The target is the phosphocarrier protein HPr from Bacillota: MVSQKVRVKNPSGLHLRPAGVLCSTALQFKCRVRFTFREATVNAKSVLSVLGACVKEGDEITFECEGEDEDQALATMVKAVEEGLGEEQKN

The starting binder is a nanobody, numbered sequentially along its chain: QLQLVESGGGLVQAGGSMRLSCAASGTSFLLAMGWHRQAPGKQRELVAKIYIYGAKYDDSVKGRFTISRDNTKNTVYLQMNSLKVEDTAVYYCAAIGFDDTEKYYWGQGTQVTVSS

The predicted pose of the binder on its target:
């Protein structure tokens, strides 16, 4: 298992669109992809679970990846969050 | 309800090309779409899958098949080049919706037959 902390910078947090992008990204990997936030463990492959975590702008989450492709999954998830989950951009 | 409608398929000579299409109706937000295939006597296997960002291919089709997606129409395409007899199978469109990412939605399948 590998893990890394990342800060969410989306202005409205992990709302519908960025939650969907986060989940779609996690679905690319065979390993288990979860994150912890405020003592809860959230399945990153479930949009409803991600939305239910109520992650807001500026909150930190800790990804946990466990399985065959865990290293690639962790790097990709962290990068996706750092790049804004399709929202801000760098556009 | 989500419905997947496949088109394309048929008979093609080895070395030829074919393009499959699959349109999704009933929802506007799909997390992934893709193609699986099942040859006679074999298990259904992934061919290619496309996410919001990124795509994956089975090793047996890399360099020959290209998956693409038109998000404005919720349509996925599979361009199949340099076809081999081994590519003969029923090809199924698949999608993962917003509501349950452990549930695949499947099309009816379309036969692709590659003759030598």
């Amino acid at each position: 298992m590998v893990s890394q902390k990342v800060r969410v910078k989306n202005p409205s947090g992990l709302h519908l669109r960025p939650a969907g992008v986060l989940c779609s990204t996690a679905l690319q990997f065979k390993c288990r992809v979860r994150f912890t936030f405020r003592e809860a463990t959230v399945n990153a492959k479930s949009v409803l679970s991600v939305l239910g975590a109520c992650v807001k702008e500026g909150d930190e989450i800790t990804f946990e990846c466990e399985g065959e492709d865990e290293d690639q999954a962790l790097a990709t998830m962290v990068k996706a969050v750092e790049e804004g989950l399709g929202e801000e951009q760098k556009n | 309800q989500l419905q997947l409608v496949e088109s394309g398929g048929g008979l093609v000579q080895a070395g030829g090309s074919m393009r499959l299409s699959c349109a999704a109706s009933g929802t506007s937000f799909l997390l992934a779409m893709g193609w699986h295939r099942q040859a006679p006597g074999k298990q259904r296997e992934l061919v290619a899958k496309i996410y919001i960002y990124g795509a994956k291919y089975d090793d047996s089709v890399k360099g020959r098949f290209t998956i693409s997606r038109d998000n404005t129409k919720n349509t996925v395409y599979l361009q199949m080049n340099s076809l081999k007899v081994e590519d003969t199978a029923v090809y199924y469109c698949a999608a993962i919706g917003f509501d349950d990412t452990e549930k695949y939605y499947w099309g009816q399948g379309t036969q692709v037959t590659v003759s030598s």

All structures and changes in binding described here are computed predictions, not measurements.

## Mutant 1

What happens if we change the binder's Tyr51 to Leu and Tyr53 to Phe, both in CDR2? The mutant is predicted to bind more weakly, so the start remains our working design. Tyr51 lies against the target's Leu27 and Gln28 and hydrogen-bonds to the Leu27 backbone, which a leucine side chain cannot do. That loss may matter, but the model finds no reliable placement, and either change could be responsible.

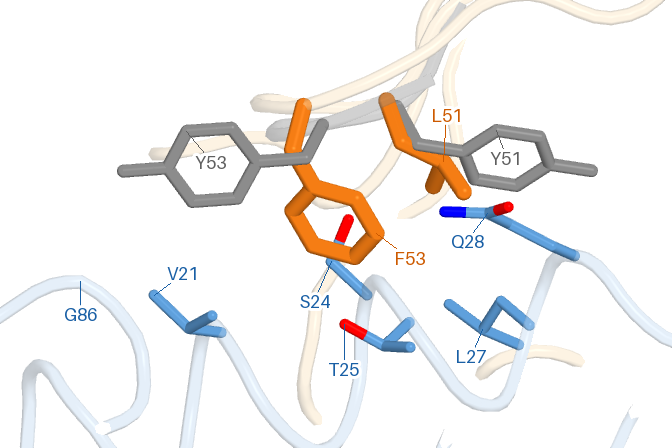
Tyr51 to Leu and Tyr53 to Phe, overlaid on the earlier pose near target Val21, Leu27 and Gln28, with old side chains gray, new ones orange and target residues blue. Only one of the repeated predictions is pictured each time, with dashes for its possible hydrogen bonds; the text follows the consensus of the predictions, so the two can differ.

## Mutant 2

How about Tyr53 to Arg, with Asp99 to Ser in CDR3? Expected affinity is about the same, and neither change is kept. Arg53 trades contact with the target's Val21 and Gly86 for a salt bridge to its Glu83, while the backbone hydrogen bond to target Gln28 survives. Position 99 only grazes target Leu48 either way.

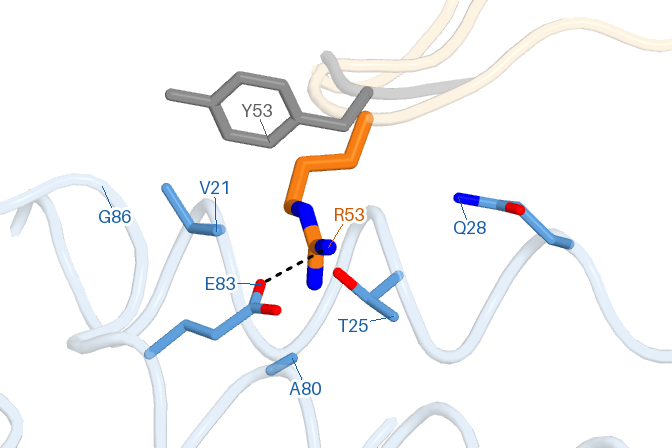
Tyr53 to Arg, beside target Val21, Gln28, Glu83 and Gly86.

## Mutant 3

Where do Tyr53 to Val and Lys56 to His, both in CDR2, take us? This mutant ranks lower. Lys56 rests on target Gln28 and hydrogen-bonds to its backbone. Histidine may not reproduce that bond, or branched valine may sit awkwardly at 53; without a dependable pose, we cannot tell.

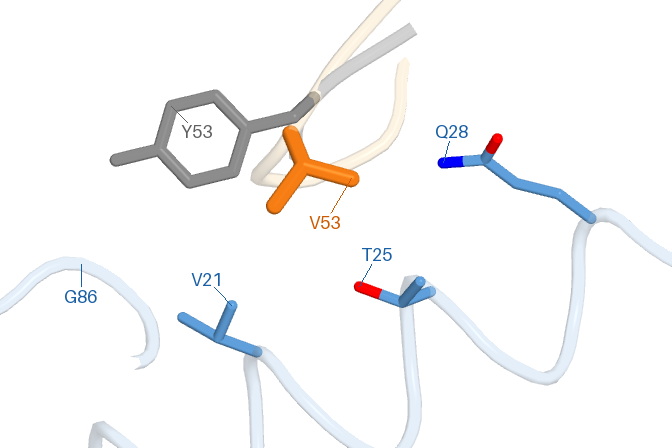
Tyr53 to Val, near target Val21, Thr25 and Gln28.

## Mutant 4

What would you expect from Tyr51 to Asn with Phe98 to Tyr in CDR3? By the model, binding becomes less likely. The new contacts are uncertain, but asparagine removes the ring that covers target Leu27 and Gln28. Tyrosine, meanwhile, brings a hydroxyl toward the target's nonpolar Leu16 and Val47, where it might lack a partner.

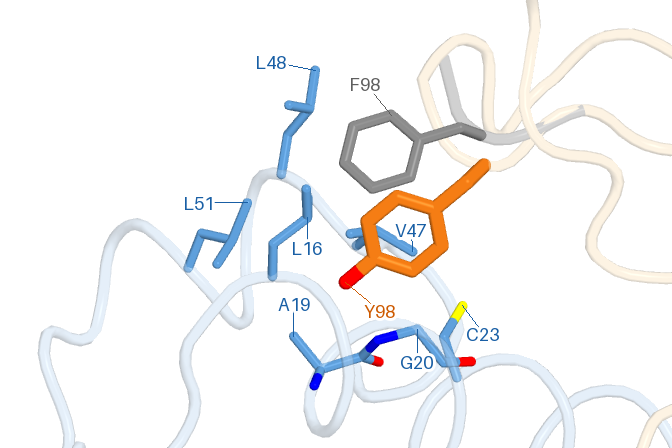
Phe98 to Tyr, overlaid on the earlier pose near target Leu16 and Val47.

## Mutant 5

And if we change Tyr53 to Leu and, in CDR3, Thr101 to Ser? The ranking hardly moves, so the working design stands. Leu53 loses target Gly86 but keeps the contact with Val21 and the backbone bond to Gln28. Ser101, like threonine, touches target Leu27 and hydrogen-bonds to the backbone of Lys45. Preserving so much probably explains the tie.

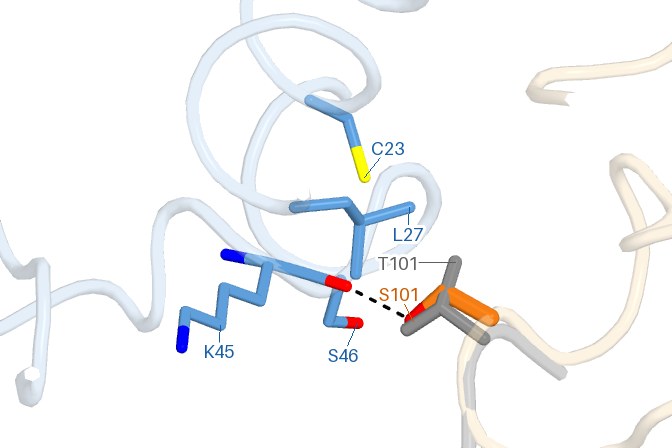
Thr101 to Ser, beside target Leu27 and Lys45.

## Mutant 6

How does Tyr51 to Arg fare alongside Ile96 to Phe in CDR3? The pair is expected to reduce affinity. Arginine puts a flexible, charged group where a flat ring meets target Leu27, and phenylalanine adds bulk where Ile96 just brushes that same leucine. Either could disturb the fit, though no trustworthy pose shows how.

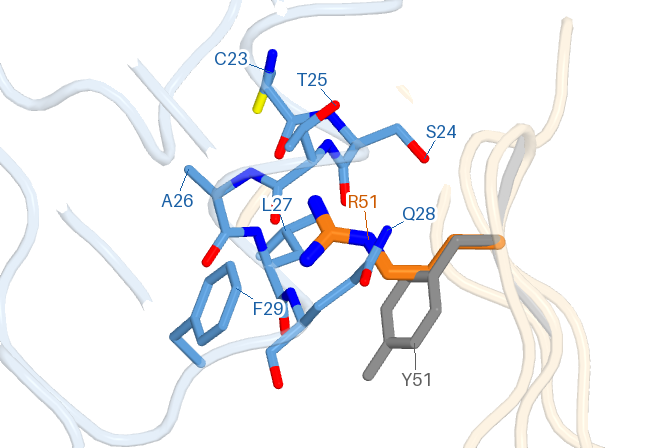
Tyr51 to Arg, overlaid on the earlier pose near target Leu27 and Gln28.

## Mutant 7

What comes of Leu31 to Phe in CDR1, together with Phe98 to Tyr? Weaker binding is predicted. Leu31 nestles among the target's Gly20, Cys23, Ser24, Leu27 and Val47, with its backbone hydrogen-bonded to Ser24. A rigid ring may be too large there. However, the mutant cannot be placed confidently, and Tyr98 may contribute too.

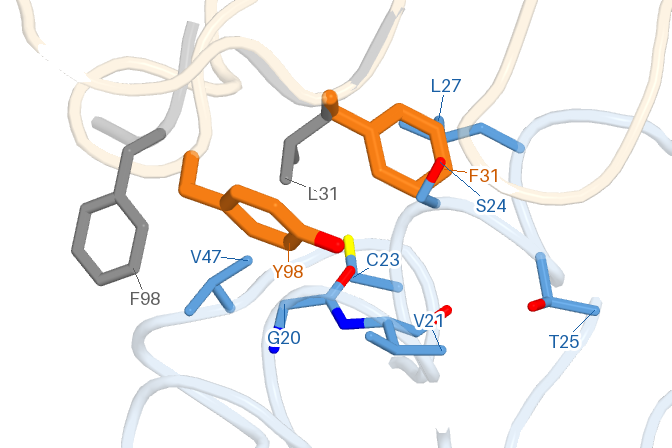
Leu31 to Phe and Phe98 to Tyr, overlaid on the earlier pose near target Gly20, Ser24 and Val47.

## Mutant 8

Which way do Lys56 to Gln and Thr101 to Phe move the design? It ranks lower, and we still hold the starting sequence. Phenylalanine has no hydroxyl to replace threonine's bond to the backbone of target Lys45, and it needs much more room. Glutamine could also alter the bond to target Gln28. The model settles on no pose that would separate these possibilities.

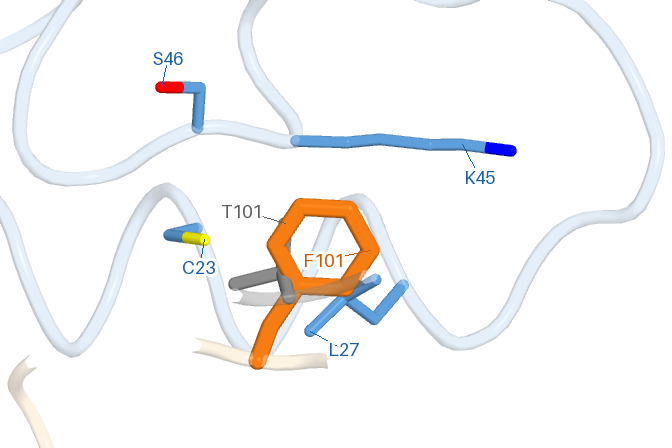
Thr101 to Phe, beside target Leu27, Lys45 and Ser46.

## Mutant 9

What about Ser28 to Asp in CDR1, with Lys56 to Asn? This mutant is predicted to bind more tightly and becomes the working design. The binder's Ser28 has no steady contact, whereas Asp28 just reaches target Arg17, suggesting some charge attraction. Asn56 no longer rests on target Gln28 but still bonds to its backbone, and Thr101 gains contact with target Cys23 and Val47. Because the changes arrive together, neither can take sole credit.

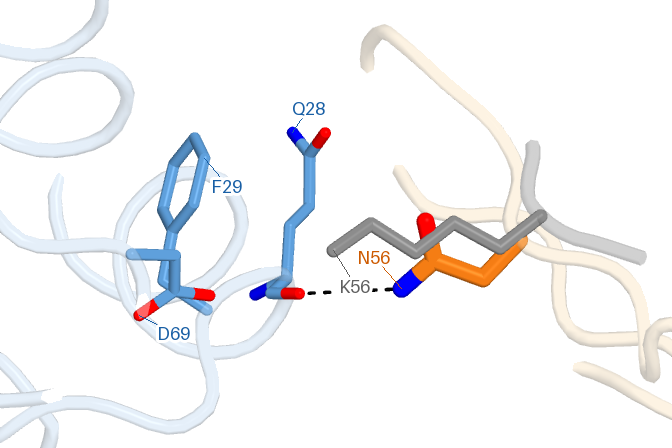
Lys56 to Asn, near target Gln28, Phe29 and Asp69.

## Mutant 10

What does Phe98 to Val do on its own? It is expected to enhance affinity, and we carry it forward. In the design it replaces, Phe98 contacts the target's Leu16, Gly20, Val47 and Leu51. Valine merely skims Val47, and Thr101 loses its newly gained contacts. These losses do not explain the improvement, a reminder that more contact need not mean a better design.

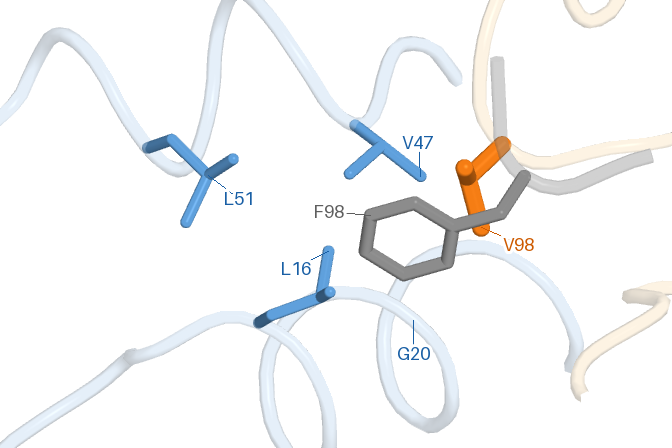
Phe98 to Val, near target Leu16, Gly20, Val47 and Leu51.

## Mutant 11

What if we return Asn56 to Lys and also change Thr101 to Ser? The model makes this mutant less likely to bind. Lys56 again lies on target Gln28, and Ser101 keeps threonine's contacts. Elsewhere, though, the binder's Phe29 loses target Arg17, and Tyr51 loses its bond to the backbone of target Leu27. The cost may come from a shift across the interface.

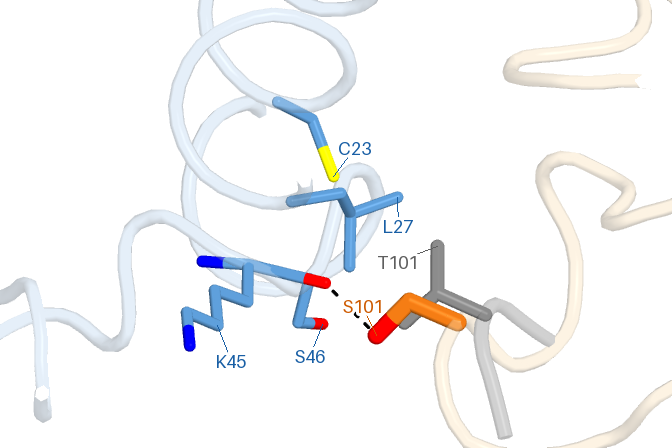
Thr101 to Ser, near target Cys23, Leu27 and Lys45.

## Mutant 12

How does the design respond to Leu31 to Trp and Tyr51 to Arg? It is predicted to bind far more weakly. Both original residues lie on the target helix that carries Leu27. With no credible pose, we can only infer that tryptophan crowds this helix, that arginine poorly replaces the ring, or both.

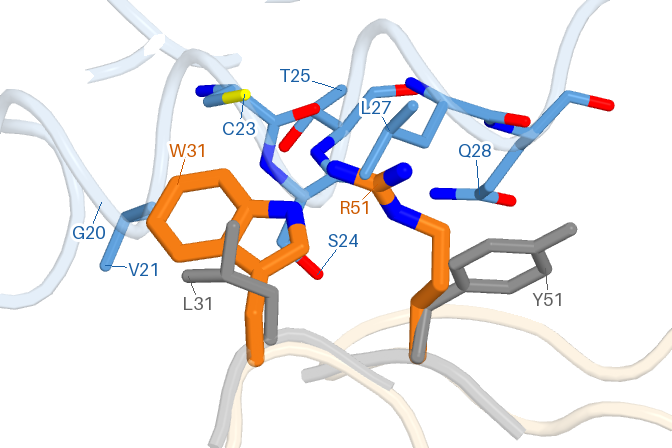
Leu31 to Trp and Tyr51 to Arg, overlaid on the earlier pose near target Ser24, Leu27 and Gln28.

## Mutant 13

What follows from Gly54 to Asn in CDR2 and Val98 to Thr? A large drop in affinity is expected. Gly54 and Val98 only brush target Gln28 and Val47, respectively, and the mutant's placement is unresolved, so contacts explain little. Perhaps the loop needs glycine's backbone freedom, or threonine's hydroxyl is ill suited to a nonpolar patch.

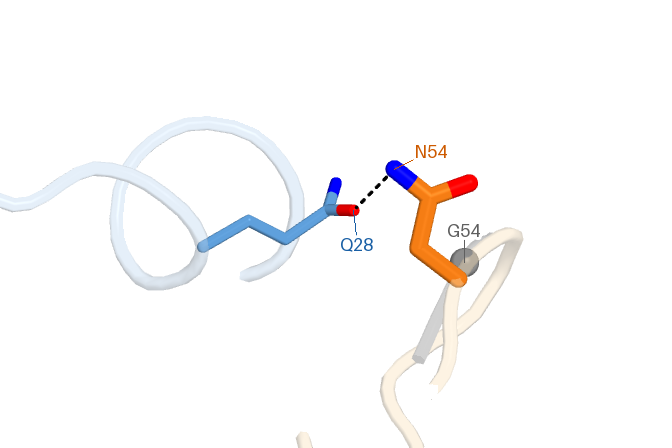
Gly54 to Asn, beside target Gln28.

## Mutant 14

What does Thr101 to Ser do alone? It ranks lower, so threonine stays. Serine preserves the contact with target Leu27 and the bond to the Lys45 backbone, but the binder's Leu31 loses touch with target Cys23. In this setting, threonine's methyl group may help seat the neighboring residues.

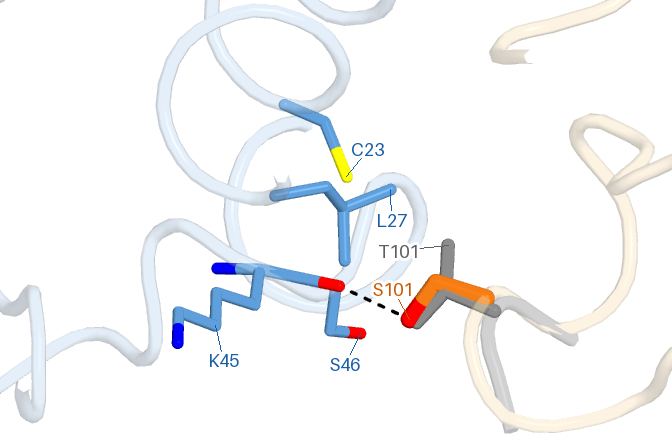
Thr101 to Ser, with target Cys23, Leu27, Lys45 and Ser46.

## Mutant 15

Where would you place Tyr53 to Leu with Asp99 to Glu? Predicted binding is essentially unchanged, and neither is adopted. Leu53 matches tyrosine's contact with target Val21 and its backbone bond to Gln28, while Glu99 remains at the fringe of target Leu48. Again, position 53 seems not to need a ring.

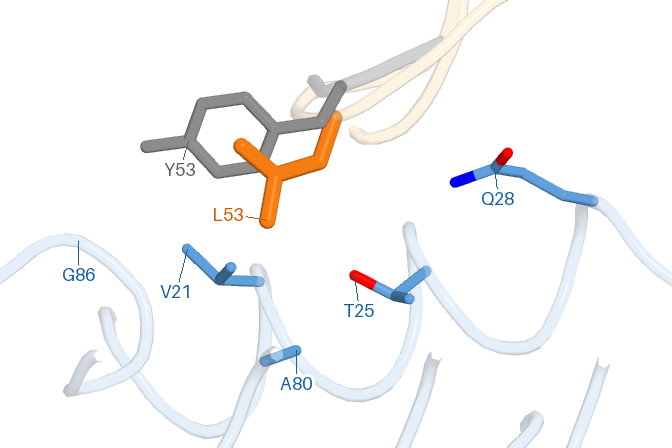
Tyr53 to Leu, beside target Val21, Thr25 and Gln28.

## Mutant 16

What happens when Thr101 to Ser comes with Tyr104 to Glu, also in CDR3? Tighter binding is predicted, and both changes enter the working design. Ser101 leaves target Leu27, settles against Val47, and hydrogen-bonds to the backbones of both Lys45 and Val47. Val98 gains contact with target Leu16, while Tyr51 loses its bond to the target backbone.

Position 104 has no steady target contact before or after. Since serine alone ranks lower, Glu104 probably acts indirectly, perhaps through loop shape or charge, though it is never tested alone.

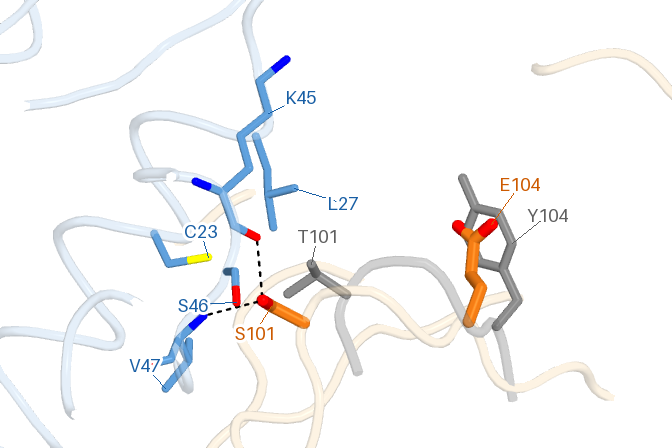
Thr101 to Ser and Tyr104 to Glu, with target Leu27, Lys45 and Val47.

## Mutant 17

What do Phe29 to Asp and Leu31 to Tyr, both in CDR1, bring? The mutant ranks far lower and is set aside. The binder's Phe29 lies against target Arg17 and Gly20. Aspartate could attract the arginine but gives up that broad surface, while tyrosine may crowd the target's Gly20, Cys23 and Ser24. No reliable pose tells us which matters more.

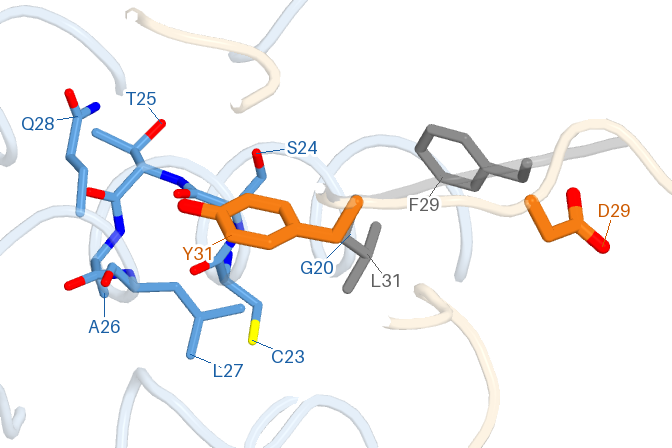
Phe29 to Asp and Leu31 to Tyr, overlaid on the earlier pose near target Gly20, Cys23 and Ser24.

## What does HPr want from a binder?

The best design is mutant 16, which ranks far higher than the start and has a confidently predicted interface. It carries Ser28 to Asp, Lys56 to Asn, Phe98 to Val, Thr101 to Ser and Tyr104 to Glu.

Its sequence is: QLQLVESGGGLVQAGGSMRLSCAASGTDFLLAMGWHRQAPGKQRELVAKIYIYGANYDDSVKGRFTISRDNTKNTVYLQMNSLKVEDTAVYYCAAIGVDDSEKEYWGQGTQVTVSS

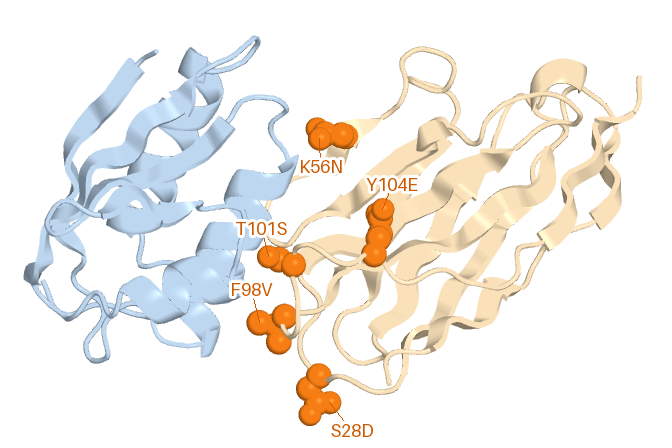
The final complex, with the target pale blue, the binder pale orange and the changed side chains as orange spheres.

The predictions favor a largely hydrophobic surface, made of the binder's Phe29, Leu31, Tyr51, Ile52, Tyr53 and Ile96, along the target's helical stretch from Arg17 to Gln28. The binder's backbone adds hydrogen bonds to target Ser24 and Gln28. They favor keeping leucine at 31 and rings at 29 and 51: every mutant with an aromatic at 31 or a replacement at 29 or 51 ranks lower, although each carries two changes. Position 53 is more forgiving, accepting leucine or arginine in the pairs tried.

Small polar side chains that bond to the target backbone are favored at 56 and 101: asparagine at 56, and at 101 threonine, or serine when Glu104 accompanies it. At 98, near target Leu16, compact valine is preferred to phenylalanine, and Asp28 may complement target Arg17. On the weaker evidence of paired changes, the predictions discourage bulk at 101, a hydroxyl at 98 and the loss of Gly54.